# Reading a Nanobody Interface on a Glutaredoxin, One Change at a Time

The target is a bacterial glutaredoxin domain-containing protein. Glutaredoxins are small redox proteins that work through an active-site cysteine.

Target sequence: MAGDKPIVYTLPDCPTCLKLKLAWRRRGQPFEERMVSQRQDWLNEALALADTVPIIVWPDGRVEVGFEGEEG

The binder is a nanobody, a single antibody domain that reaches its target mainly through three loops, CDR1, CDR2 and CDR3.

Starting nanobody: QVKLEESGGGSVQAGGSLRLSCAASGHTLSNNTVGWFRQVPGKEREGVARIRTRDGSTWYADSVRDRFTISQDNAKNTVYLQMNSLKLEDTAIYYCTLFLGSRLSDWSSAVVWGQGTQVTVSS

Computed backbone of the complex, before any changes:
């Protein structure tokens, strides 16, 4: 598939982002983390997609916001 | 580059009013959370007011409730803080912020900050 794994936009002080990363690491779901505090282009991408984190962009282009009904 | 520019600060006597403006450039404030912090030098920043532009939901610190009103003008890509019945303790540098977080009470998700505008309330 083009883009074999989902992209996840995060912030360092984001409990839901930590829950997502722990859960996906436990089940072996690969992902590319884009911590938006580290790069301006990642922040611009995230702001164009949603008003909160985590933001999941799947290889097929689906965008999901939050994790297990939680955000931030 | 997303930038925020504050204006409208200045000096006013206690009981007076000021309106702060926060103009955004490089990004349209249509589905965002925008807010104001204030800081007295030497003290921690305090969240003042916050608006989620998607639905107009607002949050206010108890210290400013019923005196301050946050609002938006989408045509000007600007958020305002109307400050009424100003008190000496409202003296601070006021910062506009853009958040990447939907919980209106959660200030840890601030991602863009303005330069600040001074508000001075005198007796």
């Amino acid at each position: 598939m083009a883009g074999d794994k989902p992209i996840v936009y995060t912030l360092p002080d984001c409990p839901t982002c930590l829950k997502l990363k722990l859960a996906w690491r436990r089940r072996g779901q690969p992902f590319e983390e884009r911590m938006v505090s580290q790069r301006q282009d990642w922040l611009n991408e995230a702001l164009a997609l949603a008003d909160t984190v985590p933001i999941i962009v799947w290889p097929d282009g689906r965008v999901e916001v939050g994790f297990e009904g939680e955000e931030g | 580059q997303v930038k925020l520019e504050e204006s409208g600060g200045g000096s006013v006597q206690a009981g007076g009013s000021l309106r702060l403006s926060c103009a955004a450039s490089g990004h349209t404030l249509s589905n965002n959370t925008v807010g104001w912090f204030r800081q007295v030098p030497g003290k921690e920043r305090e969240g003042v007011a916050r608006i989620r532009t998607r639905d107009g939901s607002t949050w206010y610190a108890d210290s400013v409730r019923d005196r301050f009103t946050i609002s938006q003008d989408n045509a000007k890509n600007t958020v305002y803080l109307q400050m009424n019945s100003l008190k000496l303790e409202d003296t601070a540098i006021y910062y506009c912020t853009l958040f990447l977080g939907s919980r209106l009470s959660d200030w840890s998700s601030a991602v863009v900050w303005g330069q600040g505008t001074q508000v001075t309330v005198s007796s």

Residues are numbered sequentially along each chain as shown, not by an antibody scheme. Every structure and every outcome below was computed by a model; none was measured at the bench.

## The site

The target offers a greasy patch with acids around it. L43, A46 and L47 lie on a helix, with L11 and V53 in nearby loops. The acids D13, D51 and E71 are also in loops, close to T52 and C14.

In the starting design, CDR3 did most of the work. The binder's L100 packed against L47, D51, T52 and V53, while V111 covered L11 and L43. G101 paired backbone to backbone with D51, S102 bonded to T52 and E71, and S108 sat against D13. From CDR1, H27 rested on L47; from CDR2, R54 formed a salt bridge with D51.

Each step below was compared with the baseline, meaning the best design so far.

## N31H

When N31H was introduced in CDR1, the complex with the target was predicted to be no different, and the baseline stayed as it was. N31 had only brushed the target's D51. H31 formed a backbone-to-backbone hydrogen bond with that same residue. The contacts don't explain why an added bond brought no predicted gain.

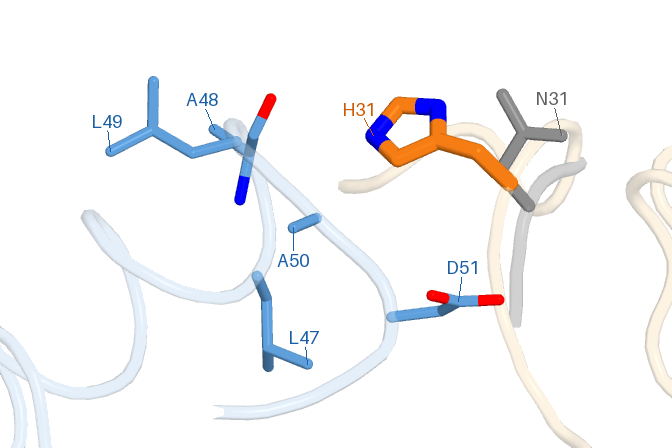
N31H in close-up, with the old side chain in gray, the new one in orange, and target residues including L47, A50 and D51 in blue. Throughout, dashed lines are the polar contacts of just the one model drawn; the text follows the consensus of the predictions, so the two can differ.

## S108I

S108I, in CDR3, was evaluated for its effect on binding to the target, and the predicted call was strongly unfavorable. The baseline was kept. S108 is small and polar, and it had rested against the acid D13. With isoleucine there, the model could not place the complex reliably, so there were no new contacts to read. A likely reason is that a greasy side chain has little to offer a charged acid.

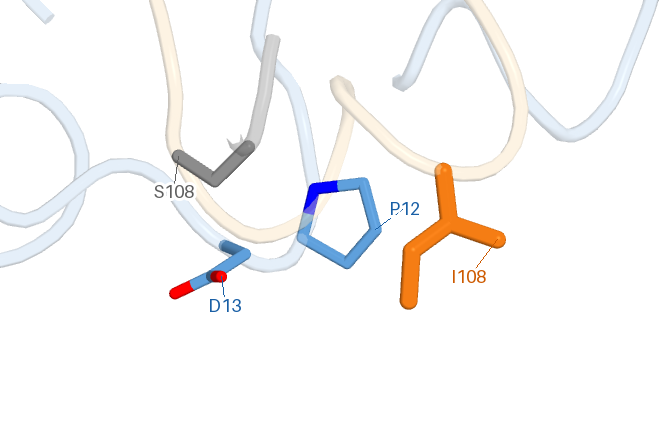
S108I laid onto the earlier design's pose, near the target's P12 and D13.

## L100Q

L100Q in the binder's CDR3: likely a far poorer binder than the baseline, which did not change. L100 had been packed against L47, D51, T52 and V53. The model gave no trustworthy placement for the glutamine version. Glutamine is about as long as leucine but polar, so it probably pays a price for being buried beside L47 and V53.

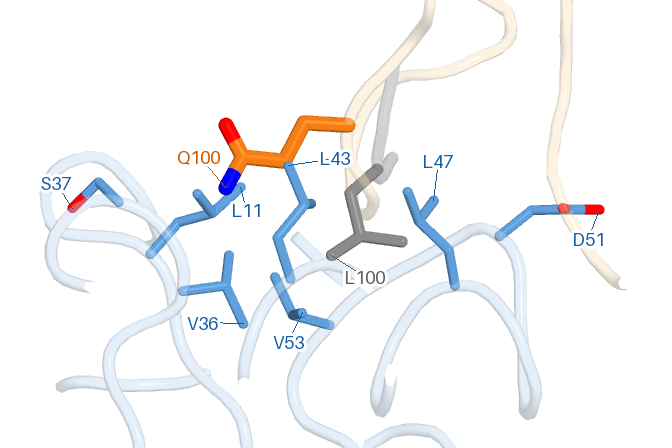
L100Q in close-up, with target residues including L43, L47, D51 and V53.

## V111Y

When V111Y was introduced in CDR3, the complex was predicted to be weaker, and the baseline held. V111 had packed against two target leucines, L11 and L43. The tyrosine version had no dependable pose. Tyrosine is much larger than valine and carries a polar hydroxyl, so it may simply not have fitted where valine did.

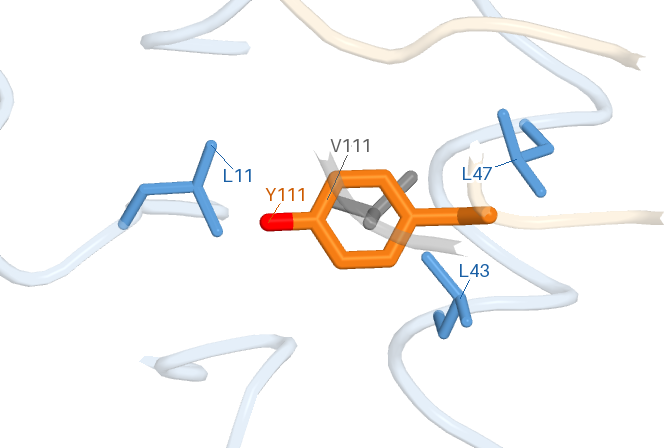
V111Y in close-up, with the target's L11, L43 and L47.

## S108R

S108R was evaluated for its effect on binding to the target, and the predicted call was neutral, so the baseline stayed. R108 only skimmed D13, where serine had packed against it, and no salt bridge appeared. Elsewhere, the binder's N32 gained a side-chain hydrogen bond to the backbone of L47. Since a long, charged residue was tolerated here, size alone probably doesn't account for the poor forecast for isoleucine.

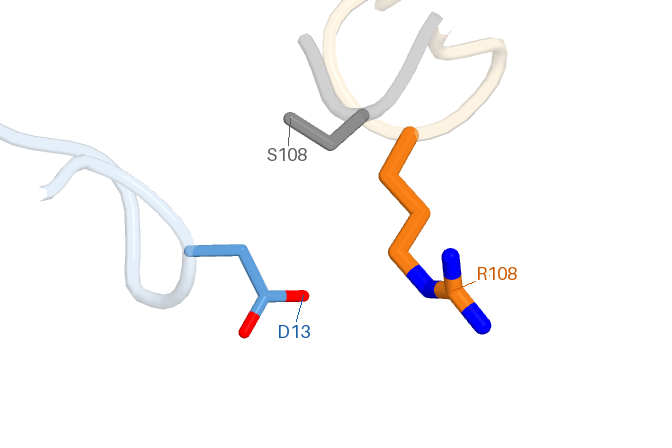
S108R in close-up, with the target's D13.

## F99W

F99W in the binder's CDR3: likely a far poorer binder than the baseline, which was kept. F99 had made only slight contact with D51, and the tryptophan version could not be placed with confidence. So small a contact doesn't explain so large a predicted loss. The larger ring may have disturbed the loop itself, but the contacts can't show that.

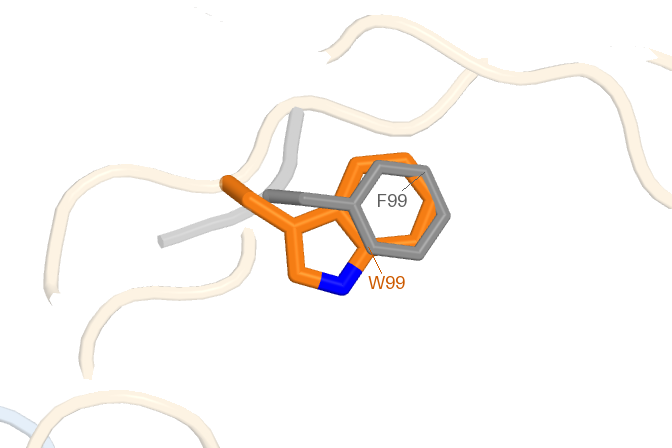
F99W laid onto the earlier design's pose, with no target residue close enough to be drawn.

## L100S

When L100S was introduced, the complex was predicted to be far weaker, and the baseline was unchanged. The leucine's contacts with L47, D51, T52 and V53 had no reliable replacement, because the model did not settle on a pose. Serine is both smaller and more polar than leucine, so it probably can't fill the greasy space next to L47 and V53.

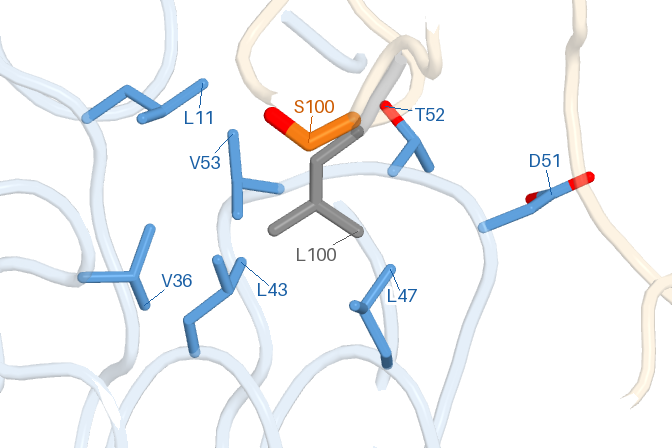
L100S laid onto the earlier design's pose, with target residues including L43, L47, D51 and V53.

## F99Y and L100W

F99Y and L100W were evaluated together for their effect on binding to the target, and the predicted call was strongly unfavorable. The baseline stayed. F99 had barely met D51, while L100 had its full set of contacts with L47, D51, T52 and V53. Neither new side chain had a dependable position. Tryptophan is greasy but far bulkier than leucine, which may have been too much for this spot. The pair can't show how much of the loss came from tyrosine.

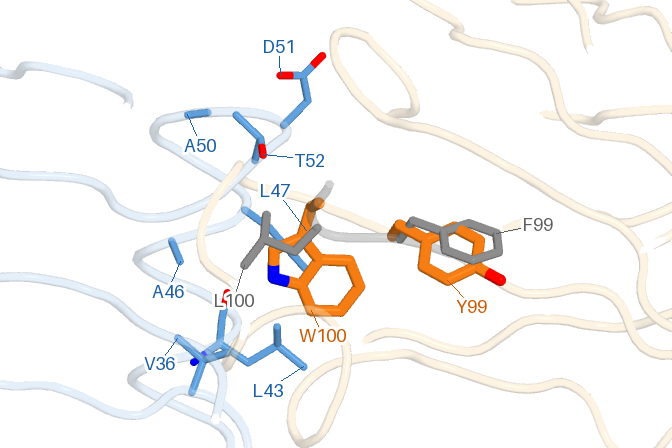
F99Y and L100W laid onto the earlier design's pose, with target residues including L43, L47, D51 and T52.

## N32S

N32S in the binder's CDR1: likely a better binder than the baseline. The change was carried forward, and the design with S32 became the new baseline. N32 had lightly touched L47 and D51, and S32 kept only a light touch on D51. The gain appeared next door, where the binder's R54 now packed against D51. The smaller serine may have left the arginine more room beside the acid.

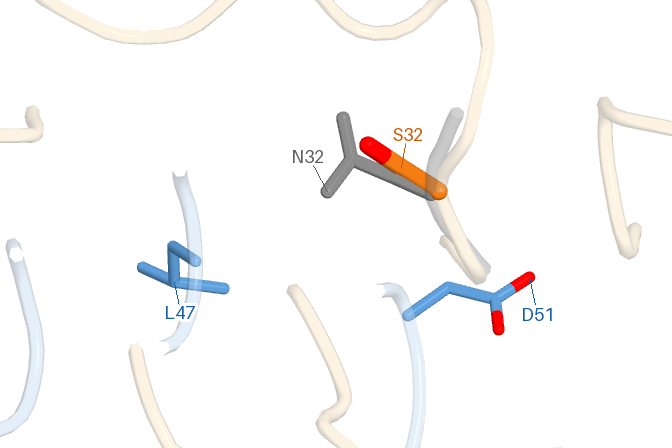
N32S in close-up, with the target's L47 and D51.

## G101K and V112S

When G101K and V112S were introduced together in CDR3, the complex was predicted to be weaker, so neither was carried forward. The whole pose shifted. G101's backbone pairing with D51 gave way to a glancing contact between K101 and both L11 and D51. V112 had grazed L43, and S112 met nothing steadily. L100 gained packing on L43, but H27 came off L47, R54 no longer packed on D51, and S102 no longer packed on T52. The pair alone can't say which change was responsible.

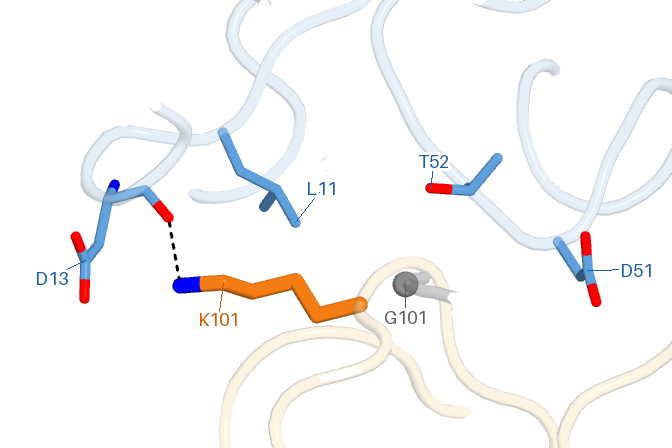
G101K in close-up, with the target's L11, D13, D51 and T52.

## L100V

L100V was evaluated for its effect on binding to the target, and the predicted call was strongly unfavorable. The baseline was kept. In that baseline L100 packed against L47, D51 and T52, and the valine version had no trustworthy pose. Valine is greasy like leucine but shorter, so it probably doesn't reach far enough to fill the same space.

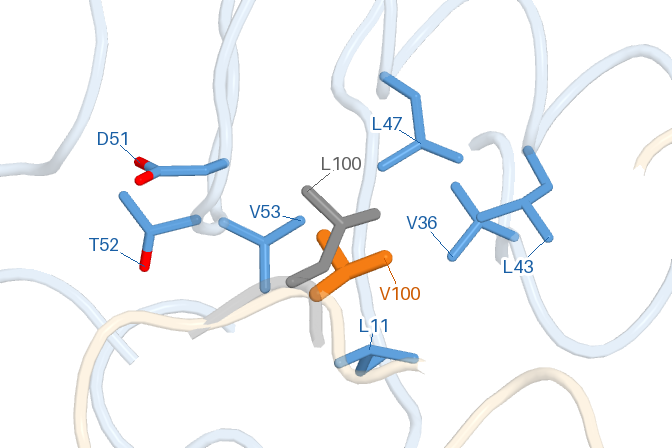
L100V in close-up, with target residues including L43, L47, D51 and V53.

## S105R

S105R in the binder's CDR3: likely on par with the baseline, which stayed as it was. Neither S105 nor R105 made steady contact with the target. With no partner gained or lost, a neutral forecast is what one would expect.

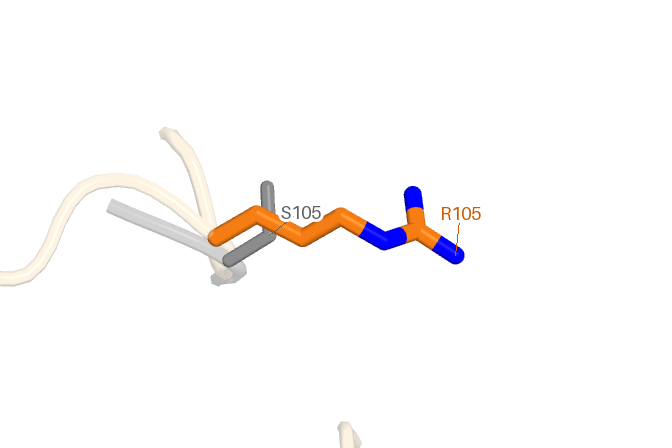
S105R in close-up, with no target residue close enough to be drawn.

## R103Q

When R103Q was introduced in CDR3, the complex was predicted to be no different, and the baseline was kept. R103's side chain had made hydrogen bonds to the backbone of E71 and G72. Q103 only grazed E71. The model seems to have put little value on those bonds.

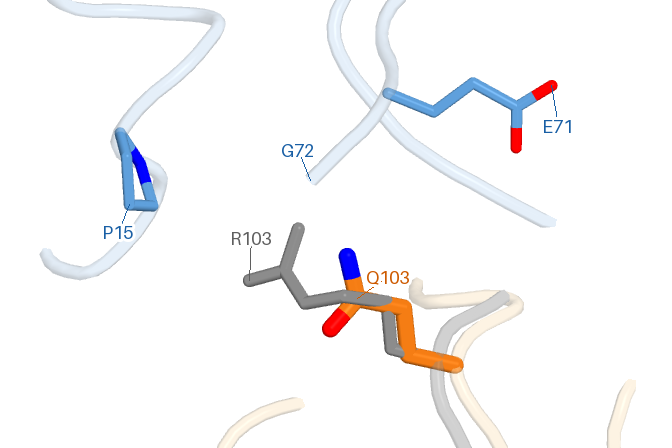
R103Q in close-up, with the target's P15, E71 and G72.

## S108A and V111S

S108A and V111S were evaluated together for their effect on binding to the target, and the predicted call was strongly unfavorable. The baseline stayed. S108 had lightly touched D13, while V111 had packed on L11 and L43. The model found no reliable position for either replacement. Putting a small polar serine against two leucines is a plausible cause, but the alanine's share can't be separated out.

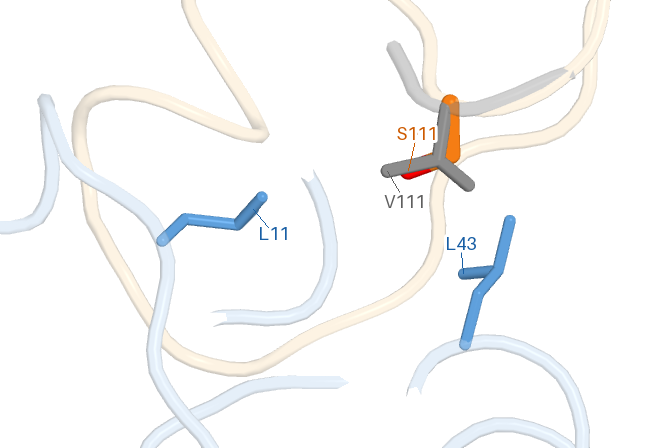
V111S laid onto the earlier design's pose, with the target's L11 and L43.

## G101K

G101K in the binder, this time without V112S: likely a better binder than the baseline. It was carried forward, and the design with K101 became the new baseline. The backbone pairing with D51 was lost. In exchange, K101 packed against L11 and C14, and its side chain formed a hydrogen bond to the backbone of D13. Nearby, S108 gained a hydrogen bond to D13, S109 packed on L11, and L100 picked up A46 while letting go of T52. Lysine's long side chain probably reached partners that glycine, having no side chain, could not. Because the lysine did well alone, V112S was probably what spoiled the earlier pair.

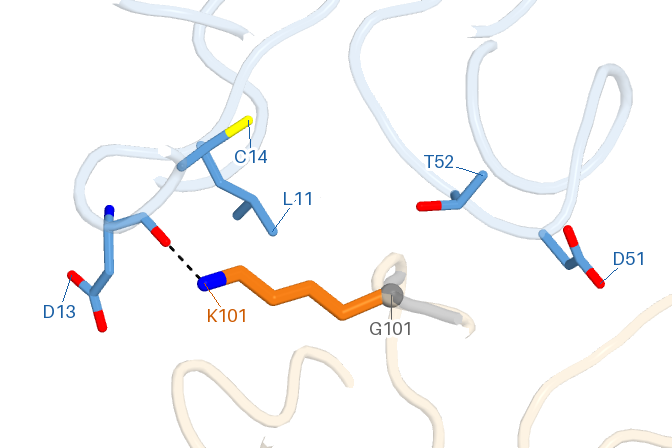
G101K in close-up, with the target's L11, D13, C14, D51 and T52.

## L100T and S102K

When L100T and S102K were introduced together, the complex was predicted to be far weaker, and the baseline stayed. L100 had packed on A46, L47, D51 and V53 and paired backbone to backbone with V53. S102 had packed on T52, made a backbone hydrogen bond to it, and bonded to E71. The doubly changed design had no dependable pose. Threonine is shorter and more polar than leucine, which probably hurt, but lysine's part remains unknown.

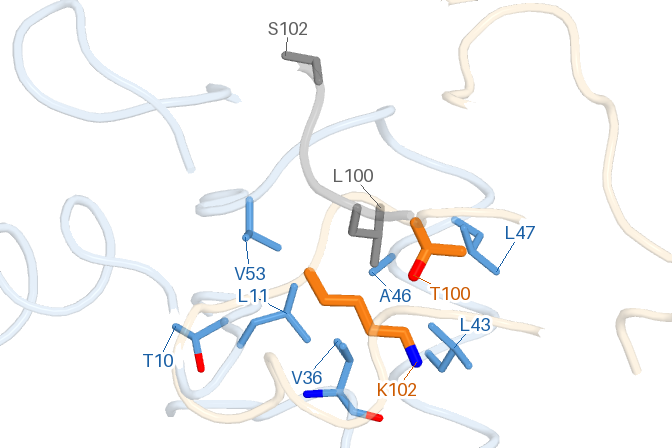
L100T and S102K laid onto the earlier design's pose, with target residues including L11, L43, L47 and V53.

## T53N and R54K

T53N and R54K, both in CDR2, were evaluated together for their effect on binding to the target, and the predicted call was strongly unfavorable. The baseline was kept. Position 53 had no steady contact before or after. K54 kept the salt bridge with D51 but lost the arginine's packing there. Further off, V2 came away from L47, L100 from A46, and S102 lost its backbone bond to T52. Keeping the charge was evidently not enough, though these contacts don't fully explain so large a drop.

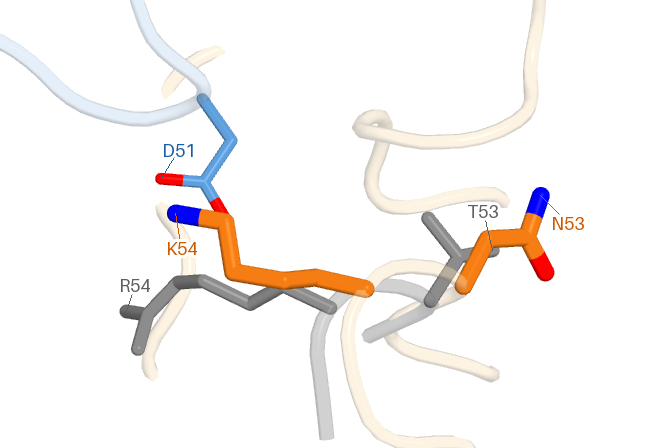
T53N and R54K in close-up, with the target's D51.

## T33N and S105R

T33N and S105R in the binder: together, likely a better binder than the baseline. Both were carried forward into a new baseline. T33 had barely met D51. N33's side chain formed a hydrogen bond to the backbone of D51, and a further bond joined N33 to D51. R105 still had no steady contact. The binder's R52 now formed salt bridges with D51 and E71, and L100 regained T52. In return, V2 and L98 left L47, and R54 stopped packing on D51. S105R had looked neutral alone on an earlier baseline, so the gain more likely came from T33N, but this pair doesn't prove it.

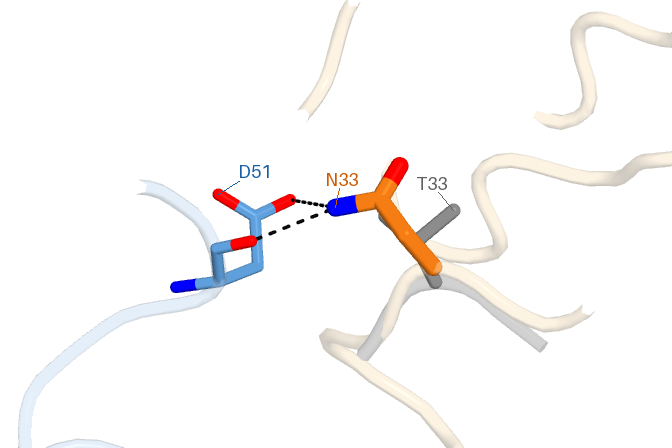
T33N in close-up, with the target's D51.

## L100I

When L100I was introduced, the complex was predicted to be weaker, so the baseline kept its leucine. I100 still packed widely, on L43, A46, L47, D51, T52 and V53. But L100's backbone bonds to T52 and V53 disappeared. N33 lost its hydrogen bond to D51, and K101 lost both L11 and the backbone of D13. New contacts from L98 to L47, and from S102 to D13 and C14, did not make up for this in the prediction. Isoleucine is as greasy as leucine but branches differently, and that shape may have upset the loop.

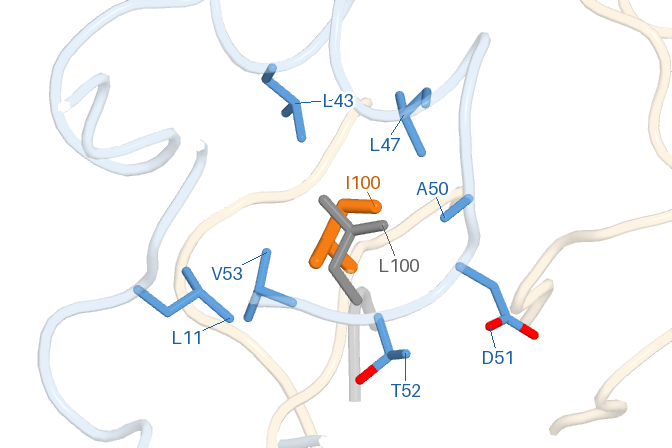
L100I in close-up, with target residues including L43, L47, D51, T52 and V53.

## The best design

The best design overall was the baseline that entered the L100I step. It carries N32S, T33N, G101K and S105R, and it is predicted to bind far better than the starting nanobody.

Final nanobody: QVKLEESGGGSVQAGGSLRLSCAASGHTLSNSNVGWFRQVPGKEREGVARIRTRDGSTWYADSVRDRFTISQDNAKNTVYLQMNSLKLEDTAIYYCTLFLKSRLRDWSSAVVWGQGTQVTVSS

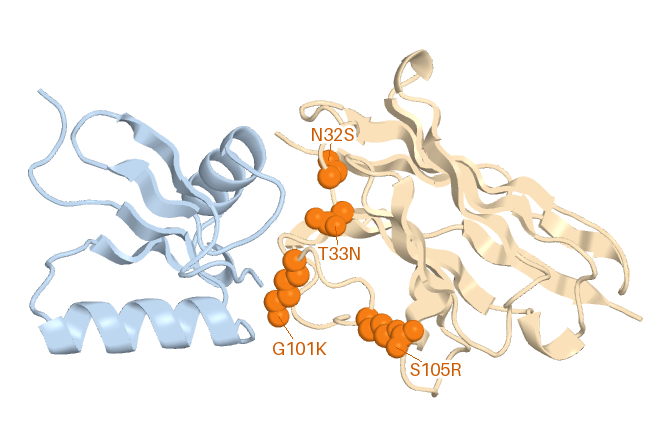
The whole final complex, with the target in pale blue, the binder in pale orange, and the side chains that differ from the start as orange spheres.

## What this target wants from a binder

The predictions favor a leucine at position 100 above all. It sits among L47, D51, T52 and V53, and every replacement scored worse, whether polar, shorter, bulkier or just branched differently. Two of those replacements, tryptophan and threonine, were tried only alongside another change. Position 111, facing L11 and L43, favors a modest greasy residue such as valine. Tyrosine was predicted to be worse there, and serine did badly as part of a pair.

The acids want polar or positively charged partners. Around D51, the predictions favor asparagine at 33, serine at 32 and an arginine from CDR2. That arginine was R54 at the start and R52 in the final design. Swapping R54 for lysine looked costly, though T53N came with it. At position 101, lysine is favored for reaching L11, C14 and the backbone of D13, provided V112 is left alone.

Near D13, position 108 accepts serine or arginine but not isoleucine. S102, which holds T52 and E71, seems worth keeping, although it was changed only together with L100. Positions 31, 103 and 105 look more forgiving, with neutral forecasts for the single changes tried there. F99 is best left as it is: its contact with the target is slight, yet tryptophan was predicted to be very costly.

In short, the predictions favor a well-fitted greasy core with polar and positive groups around it. They warn against polar side chains in that core, oversized rings in CDR3, and greasy bulk against D13.